# Residue replacements in a nanobody modelled against an Ignavibacteriota protein

The target was a secretion system C-terminal sorting domain-containing protein from Ignavibacteriota.

Target sequence: MSQVRRLKQIDFDGTFSYSNEVGVDYKVPVSYSLEQNFPNPFNPETEISFSLAKSDNVTLKVYNILGSEVATLVNEFLEAGKHTIKFNASDLTSGVYLYTIKSGNFTATRKMILMK

Starting nanobody, numbered sequentially: QVQLVESGGGSVQAGGSLRLSCAASGSTGRIRPNAWFRQAPGKGREGVAVIMDVTEYADAVKGRFTISQDNAKNTLYLQMNSLKPEDTAMYYCAAFFLDSDGDVPTPNFIYRYWGQGTQVTVSS

The predicted pose of the binder on its target:
């Protein structure tokens, strides 16, 4: 069955079973990306979104600016498509942090600012 | 193209003070030294102080060390007070530069520019 997927409710699991209408299989060309967290600055919660061109094992880790890992947000197999991860930094002090994704050969790092 | 040169190291007795400087020269553009690291014999390089949007210090130096910048002179400073023998190390200045394709994060990947180091030795 080919279905149009509900974009917001779907972690790109390969079906749009909840659509109002019968459609064709969706094929969304997705490239790898890591987005800037939002909100930024944040207190103490933010969201980090990224896109995967291929399903793979993914790590998303947070480091302080001195280079120490302070959190692991993702360490699992994820399907291709867009993903959004919530991050709660209640345990961290205000400051600048880095978040780094790795998925196969794709890596990317961005800066985020915690302002409690 | 960017060169970082540290100065101000030396030998001092415990309880003493030193002020390190790091001057940047060359095609600096947007590159500013903004971090101090240190490496004691037989140990890995560790972060000491960083100034960016906020200032951060390693726990071992909080309250004793102060990092500051003079952006007009493209110079970074580290005021080190109440020095202890465990502060003995080679001190390096570094400049943060995160380009768009960052690799697996280690201290070296986010600080692309490093000085040659200045030795600080604190005797009992």
């Amino acid at each position: 069955m080919s279905q149009v997927r509900r974009l917001k409710q779907i972690d790109f699991d390969g079906t749009f079973s909840y659509s109002n209408e019968v459609g064709v299989d969706y094929k969304v060309p997705v490239s790898y990306s890591l987005e800037q967290n939002f909100p930024n600055p944040f207190n103490p919660e933010t969201e980090i979104s990224f896109s995967l061109a291929k399903s793979d094992n993914v790590t998303l880790k947070v480091y302080n600016i001195l280079g120490s890992e302070v959190a692991t947000l993702v360490n699992e197999f994820l399907e291709a498509g867009k993903h959004t991860i919530k991050f709660n930094a209640s345990d961290l002090t205000s400051g600048v942090y880095l978040y780094t994704i790795k998925s196969g050969n794709f890596t990317a790092t961005r800066k985020m600012i915690l302002m409690k | 193209q960017v060169q970082l040169v540290e100065s101000g190291g030396g030998s001092v007795q415990a309880g003493g003070s030193l002020r390190l400087s790091c001057a940047a020269s060359g095609s600096t553009g947007r590159i500013r030294p903004n971090a101090w690291f240190r490496q004691a014999p037989g140990k890995g390089r560790e972060g000491v102080a960083v100034i960016m949007d906020v200032t951060e210090y390693a726990d071992a130096v909080k309250g004793r060390f102060t990092i500051s910048q003079d952006n007009a002179k493209n110079t970074l400073y580290l005021q080190m007070n109440s020095l202890k023998p465990e502060d003995t190390a080679m001190y390096y200045c570094a400049a943060f530069f995160l380009d768009s394709d960052g690799d697996v994060p280690t201290p070296n990947f986010i600080y692309r520019y490093w000085g040659q180091g200045t030795q600080v030795t604190v005797s009992s």

Nothing was measured in the laboratory: structures were computed, and each effect was judged from a model's assessment of the interface.

## Met52 to Lys and Tyr111 to Phe

The first variant replaced binder Met52 (CDR2) and Tyr111 (CDR3), whose contacts were unknown because the starting design had no reliable pose. Predicted binding was reduced. The variant's placement was also uncertain, leaving the decline unexplained.

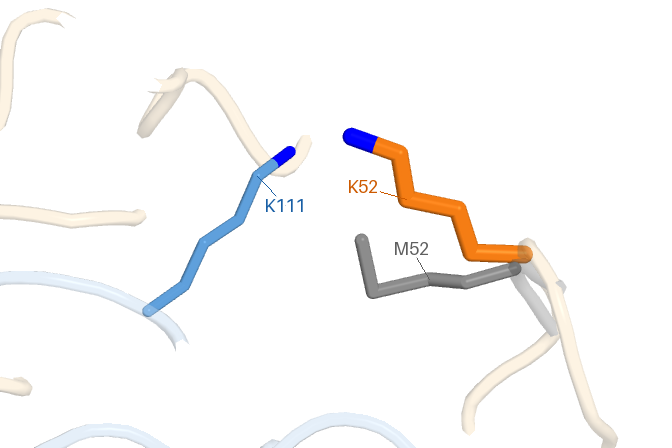
Met52 to Lys near target Lys111, with the old side chain gray, the new one orange and target residues blue. Throughout, dashed lines are the polar contacts of just the one model drawn; the text follows the consensus of the predictions, so the two can differ.

## Val54 to Phe

Binder Val54 (CDR2), with no assignable contacts, became a larger aromatic residue. Predicted binding was essentially unchanged. No dependable pose emerged, and the starting design remained the parent.

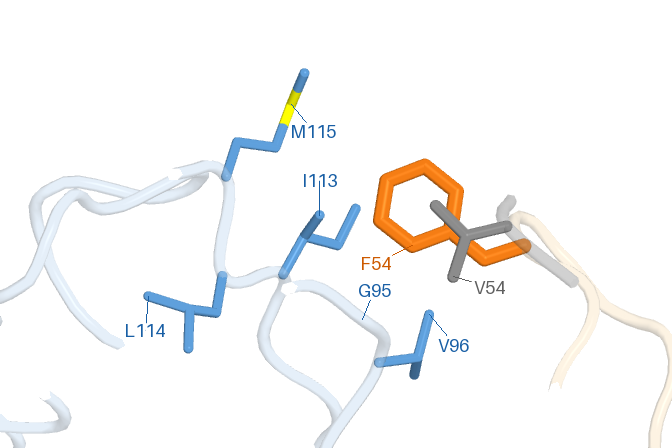
Val54 to Phe with target Gly95, Val96 and Ile113.

## Val104 to Trp

Bulky tryptophan replaced binder Val104 (CDR3), whose partners were likewise unknown. This variant scored below the parent and was dropped. Without a settled pose, no structural cause could be identified.

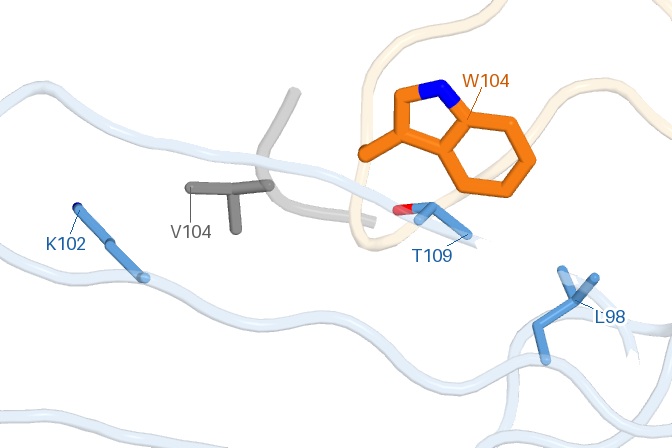
Val104 to Trp with target Leu98, Lys102 and Thr109.

## Tyr111 to Ile

Binder Tyr111, still unplaced, exchanged its ring for a branched aliphatic chain. The calculation disfavored the replacement, and the complex remained too uncertain to show why.

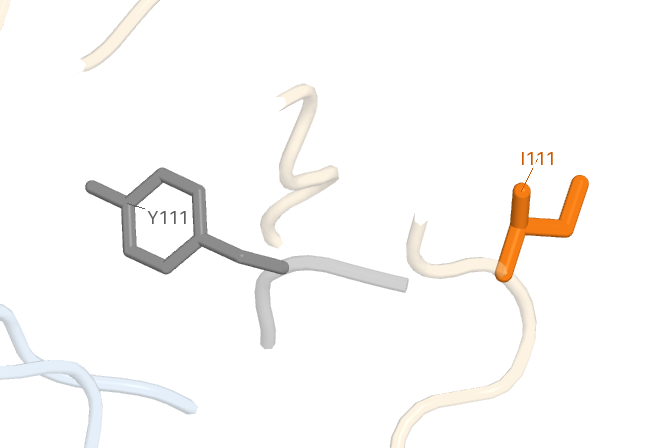
Tyr111 to Ile, with no target residue close enough to draw.

## Asp103 to Tyr and Ile110 to Pro

Two binder CDR3 residues without defined contacts, Asp103 and Ile110, were replaced together. The variant outperformed the starting design in silico and became the parent. A credible pose appeared, with Tyr103 against target Ala108 and Arg110, and Pro110 against target Leu98 and Thr109. Added aromatic surface and a stiffer loop may both have helped, but their effects were not separated.

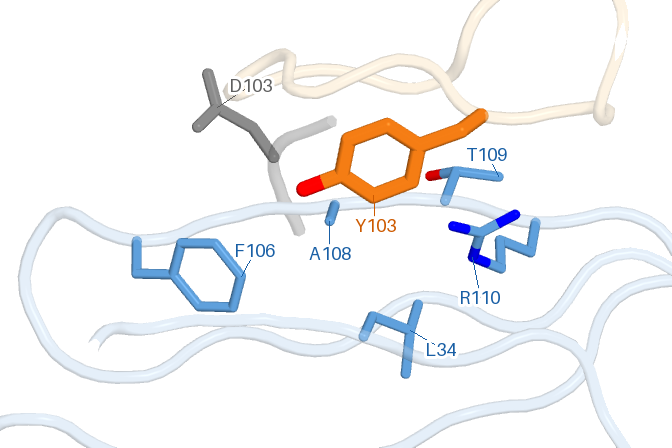
Asp103 to Tyr with target Leu34, Ala108 and Arg110.

## Pro107 to Val and Tyr111 to Arg

In the parent's CDR3, Pro107 grazed target Thr107, and Tyr111 hydrogen-bonded to the backbone of target Ile65. Replacing both sharply reduced predicted binding, and the parent was kept. The pose became unreliable, possibly because the loop lost rigidity or because a charge was introduced beside nonpolar Ile65.

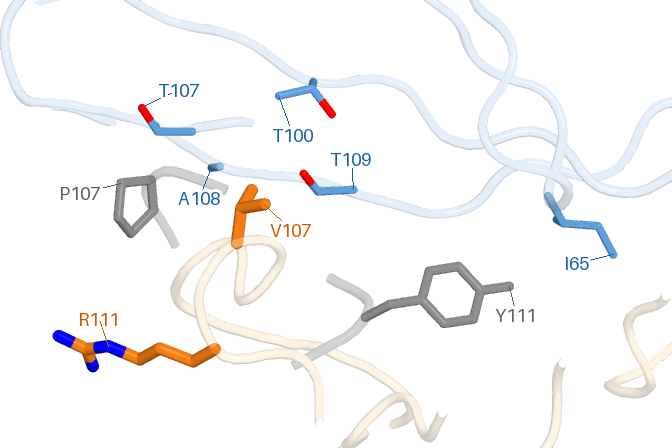
Pro107 to Val and Tyr111 to Arg with target Ile65, Thr107 and Thr109.

## Phe97 to Ile

Isoleucine replaced binder Phe97 (CDR3), which had no persistent target contact. Predicted binding improved greatly, and the replacement was carried forward. Ile97 had no stable contact either, so the interface did not explain the gain. A β-branched residue may have better supported the loop's conformation.

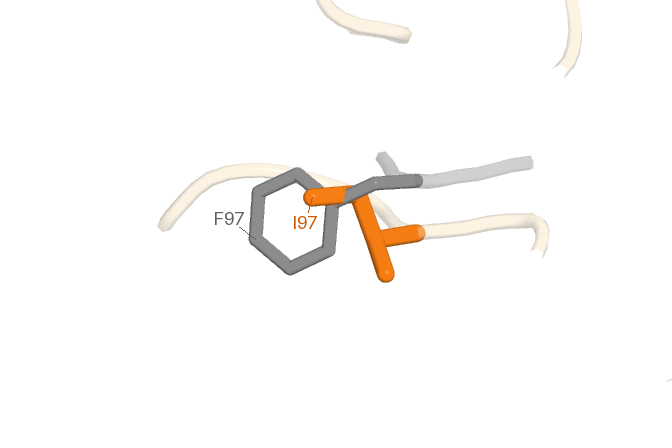
Phe97 to Ile, with no target residue close enough to draw.

## Asp101 to Pro and Gly102 to Arg

Binder Asp101 (CDR3) made a backbone hydrogen bond with target Arg110, while Gly102 brushed target Thr109 and Arg110. The double replacement underperformed in silico and was discarded.

The pose shifted: Pro101 met target Phe106, and Arg102 formed a backbone hydrogen bond with target Thr107. Binder Phe37, Asn108 and Phe109 gained contacts, but Asp53, Phe96 and Tyr103 lost theirs with target Val96, Lys111 and Leu34, respectively. The new arrangement apparently compensated incompletely.

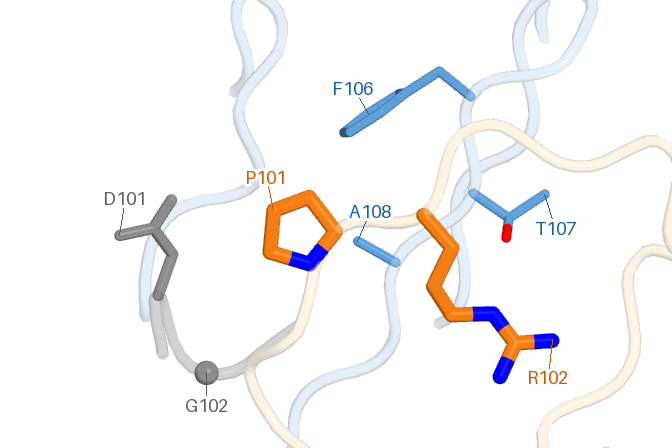
Asp101 to Pro and Gly102 to Arg with target Phe106, Thr107 and Ala108.

## Gly102 to Thr and Val104 to Thr

Threonine replaced both binder Gly102, lightly touching target Thr109 and Arg110, and Val104, which packed against those residues and paired backbones with Thr109. The variant scored far below the parent. No trustworthy pose remained, perhaps reflecting crowding at position 102 or added polarity at 104.

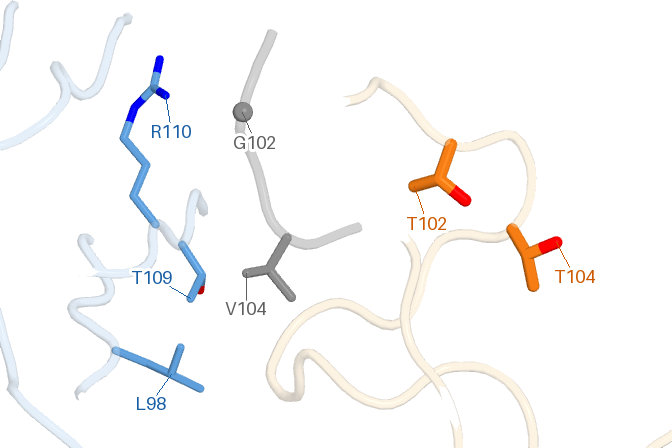
Gly102 to Thr and Val104 to Thr with target Leu98, Thr109 and Arg110.

## Tyr111 to Phe

This replacement removed the hydroxyl from binder Tyr111, which hydrogen-bonded to the target Ile65 backbone. The calculation favored it, making this the new parent. Phe111 packed against Ile65, as binder Phe96 now did, while binder Glu56 lost that contact. Nonpolar packing seemed to suit this site better than the hydrogen bond. The same replacement had underperformed in the first variant, but alongside Lys52 and in a different parent.

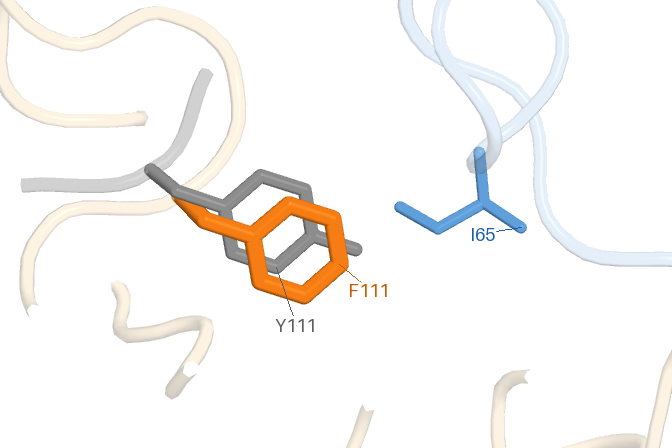
Tyr111 to Phe with target Ile65.

## Ala58 to Arg and Phe111 to Ile

Binder Ala58 (CDR2) made marginal contact with target Leu66, and Phe111 rested on target Ile65. With both replaced, predicted binding fell steeply and the parent was retained. The pose was no longer defined. Either a large charged residue beside leucine or loss of the aromatic ring could have been responsible.

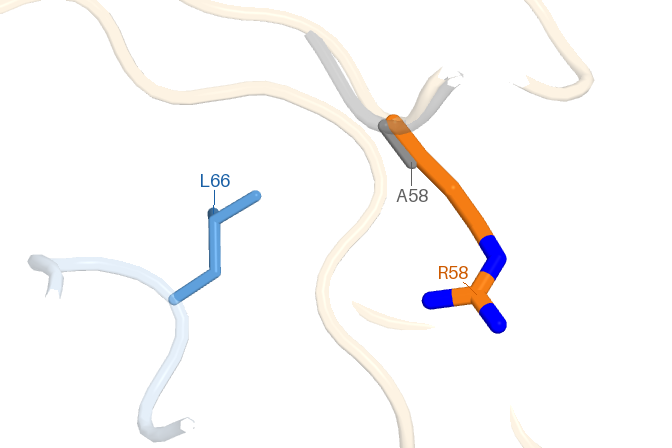
Ala58 to Arg with target Leu66.

## Met52 to Leu and Phe109 to Leu

Leucine replaced binder Met52, which packed against target Ile65 and Val96, and binder Phe109 (CDR3), which contacted target Tyr63, Leu98 and Thr109. Predicted binding improved, and both replacements were kept.

Leu52 preserved the methionine's contacts, whereas Leu109 made no lasting ones. Binder Pro107 gained packing with target Thr107 and Ala108 and a backbone hydrogen bond to Thr109, although binder Val104 lost its packing with target Arg110. CDR3 may have settled better along this strand, but neither replacement was tested alone.

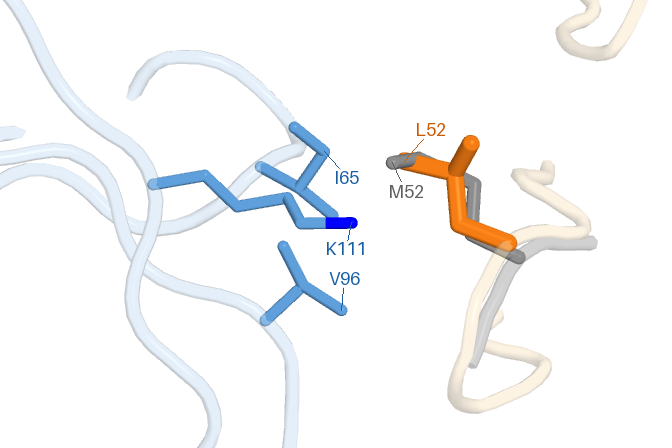
Met52 to Leu with target Ile65, Val96 and Lys111.

## Leu98 to Asp and Asn108 to Asp

Aspartate replaced two binder CDR3 residues: Leu98, which lay against target Lys111, and Asn108, which skimmed target Lys102 and Thr107. The calculation strongly disfavored the pair, and it was dropped.

Asp98 formed a salt bridge with Lys111, while Asp108 had no regular partner. Binder Tyr103 lost packing with target Leu34, and Pro107 with target Thr107 and Ala108. The salt bridge and new packing by binder Val104 and Pro107 apparently did not offset these losses.

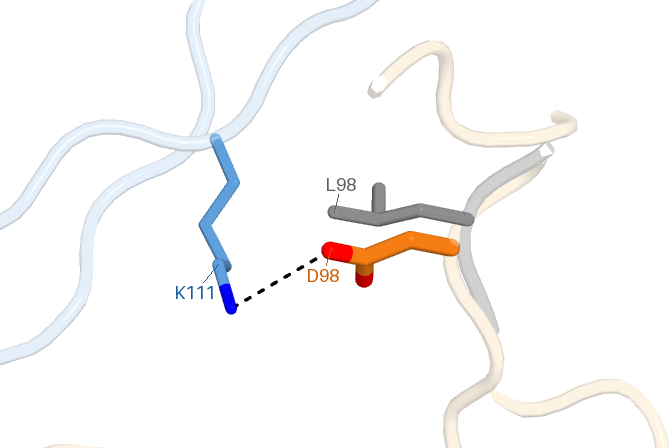
Leu98 to Asp with target Lys111.

## Tyr57 to Phe and Tyr103 to Asn

Binder Tyr57 (CDR2) only grazed target Leu66. Binder Tyr103 packed against target Leu34, Ala108 and Arg110, and hydrogen-bonded to Arg110 and the Leu34 backbone. Replacing both gave a variant that scored far below the parent and could not be placed reliably. Tyr103 had more contacts to lose, though either replacement could have contributed.

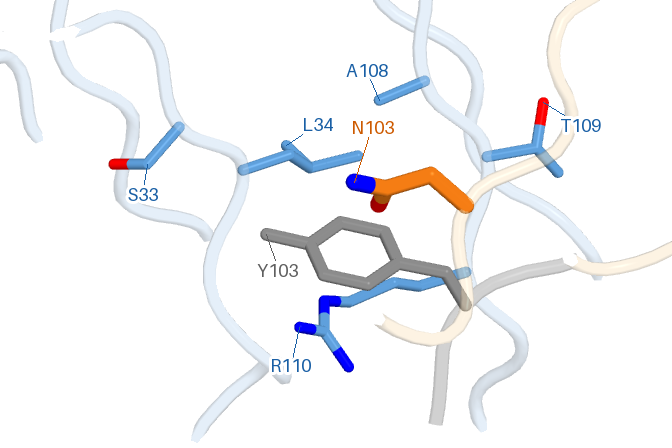
Tyr103 to Asn with target Leu34, Ala108 and Arg110.

## Tyr57 to Gly and Gly102 to Leu

Both binder residues made only slight contact, Tyr57 with target Leu66 and Gly102 with target Gln36 and Arg110. The variant underperformed badly in silico and lacked a dependable pose. Tyr57 may have supported the nanobody's own structure, or position 102 may have needed glycine's flexibility.

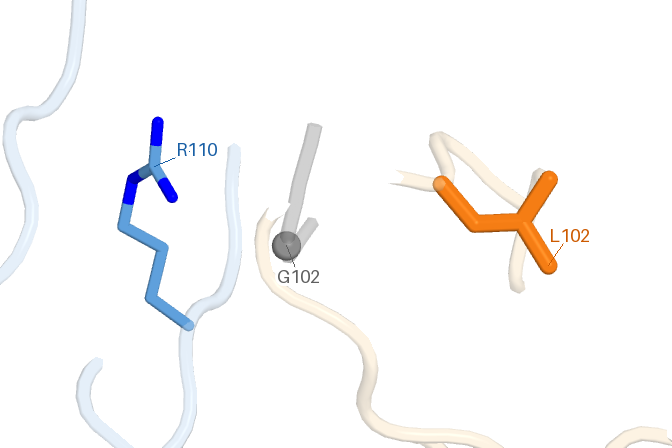
Gly102 to Leu with target Arg110.

## Val104 to Ser

Serine replaced binder Val104, which packed against target Thr109 and shared a backbone hydrogen bond with it. Predicted binding was greatly reduced, and the pose became uncertain. Serine could in principle keep that bond, suggesting that valine's compact nonpolar side chain and strand preference mattered. This was consistent with the tryptophan and threonine variants.

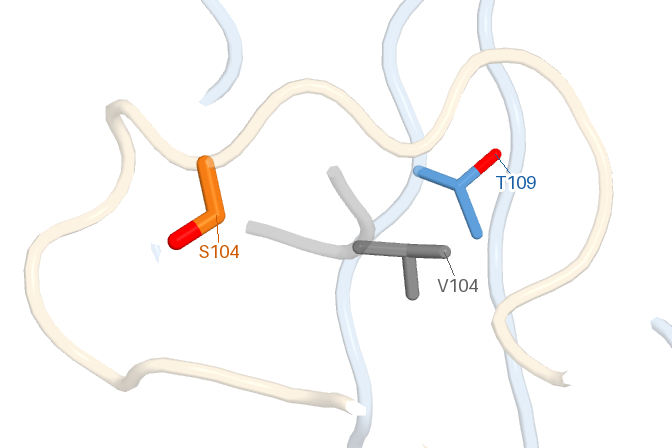
Val104 to Ser with target Thr109.

## Gly102 to Ser and Phe111 to Asp

This variant replaced binder Gly102, at the fringe of target Gln36 and Arg110, and Phe111, packed against target Ile65. It was heavily disfavored by the calculation. No reliable pose was found. A carboxylate probably suited Ile65 poorly, although serine may also have strained the loop.

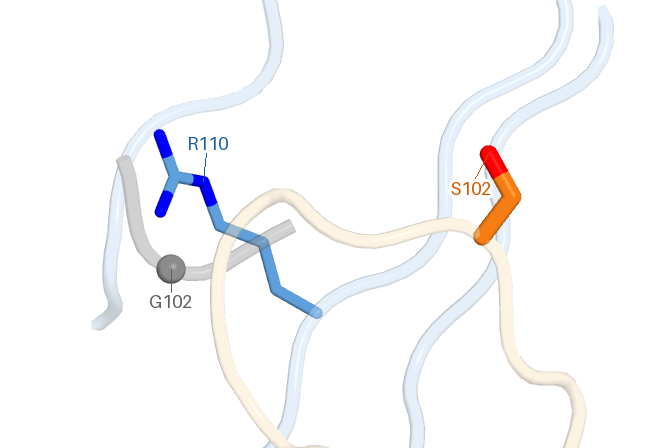
Gly102 to Ser with target Arg110.

## Tyr103 to Asn

Binder Tyr103, which spanned target Leu34, Ala108 and Arg110, was replaced alone. The variant scored below the parent. Asn103 retained packing and hydrogen bonding with Arg110 but no longer contacted Leu34 or Ala108, suggesting that tyrosine's reach mattered. The decline was smaller than with Tyr57 to Phe included, so that replacement probably carried its own cost.

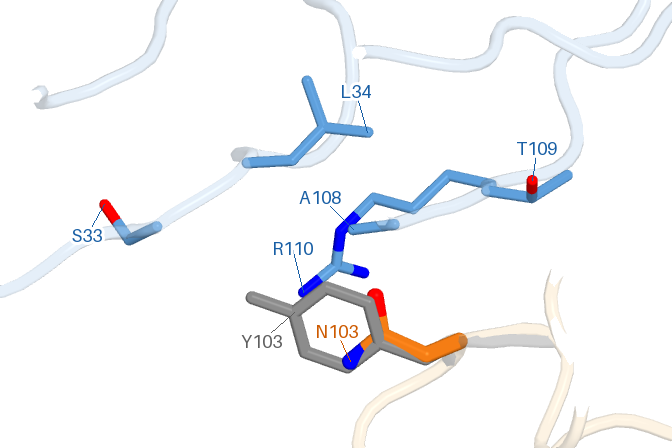
Tyr103 to Asn with target Leu34, Ala108 and Arg110.

## The best design and the target's preferences

The best design combined Met52 to Leu, Phe97 to Ile, Asp103 to Tyr, Phe109 to Leu, Ile110 to Pro and Tyr111 to Phe. Its predicted binding far exceeded that of the start, and its interface was modelled with confidence.

Final sequence: QVQLVESGGGSVQAGGSLRLSCAASGSTGRIRPNAWFRQAPGKGREGVAVILDVTEYADAVKGRFTISQDNAKNTLYLQMNSLKPEDTAMYYCAAFILDSDGYVPTPNLPFRYWGQGTQVTVSS

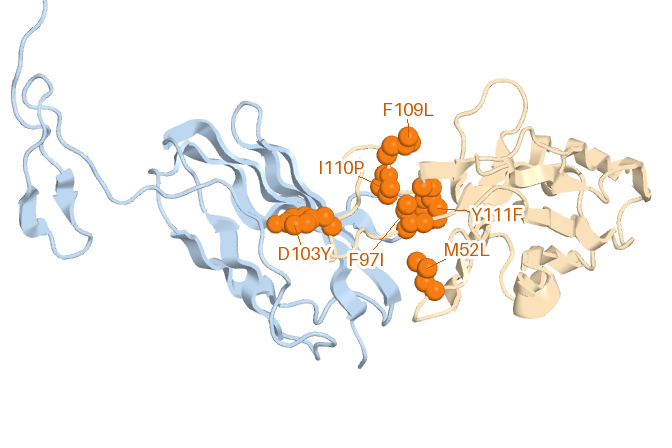
The final complex, with the target pale blue, the binder pale orange and the replaced side chains as orange spheres.

The predictions favored nonpolar cover for target Ile65, Leu66, Val96 and Leu98, supplied by binder Val50, Leu52, Phe96, Pro110 and Phe111. Beside this patch, binder Glu56 hydrogen-bonded to the target Val96 backbone, and target Lys111 formed a salt bridge with binder Asp53 while packing against binder Phe96 and Leu98.

Along the target strand from Thr107 to Arg110, they favored backbone hydrogen bonds from binder Asp101, Val104 and Pro107, with a compact nonpolar side chain at 104 and a tyrosine at 103 reaching target Leu34. Isoleucine was preferred to phenylalanine at binder position 97, despite making no steady contact.

The predictions argued against serine or tryptophan at binder position 104, asparagine at 103 and nonaromatic residues at 111. Variants that replaced binder Gly102 or Tyr57, or added charge beside the nonpolar patch, were also disfavored, although those replacements were only tested in pairs.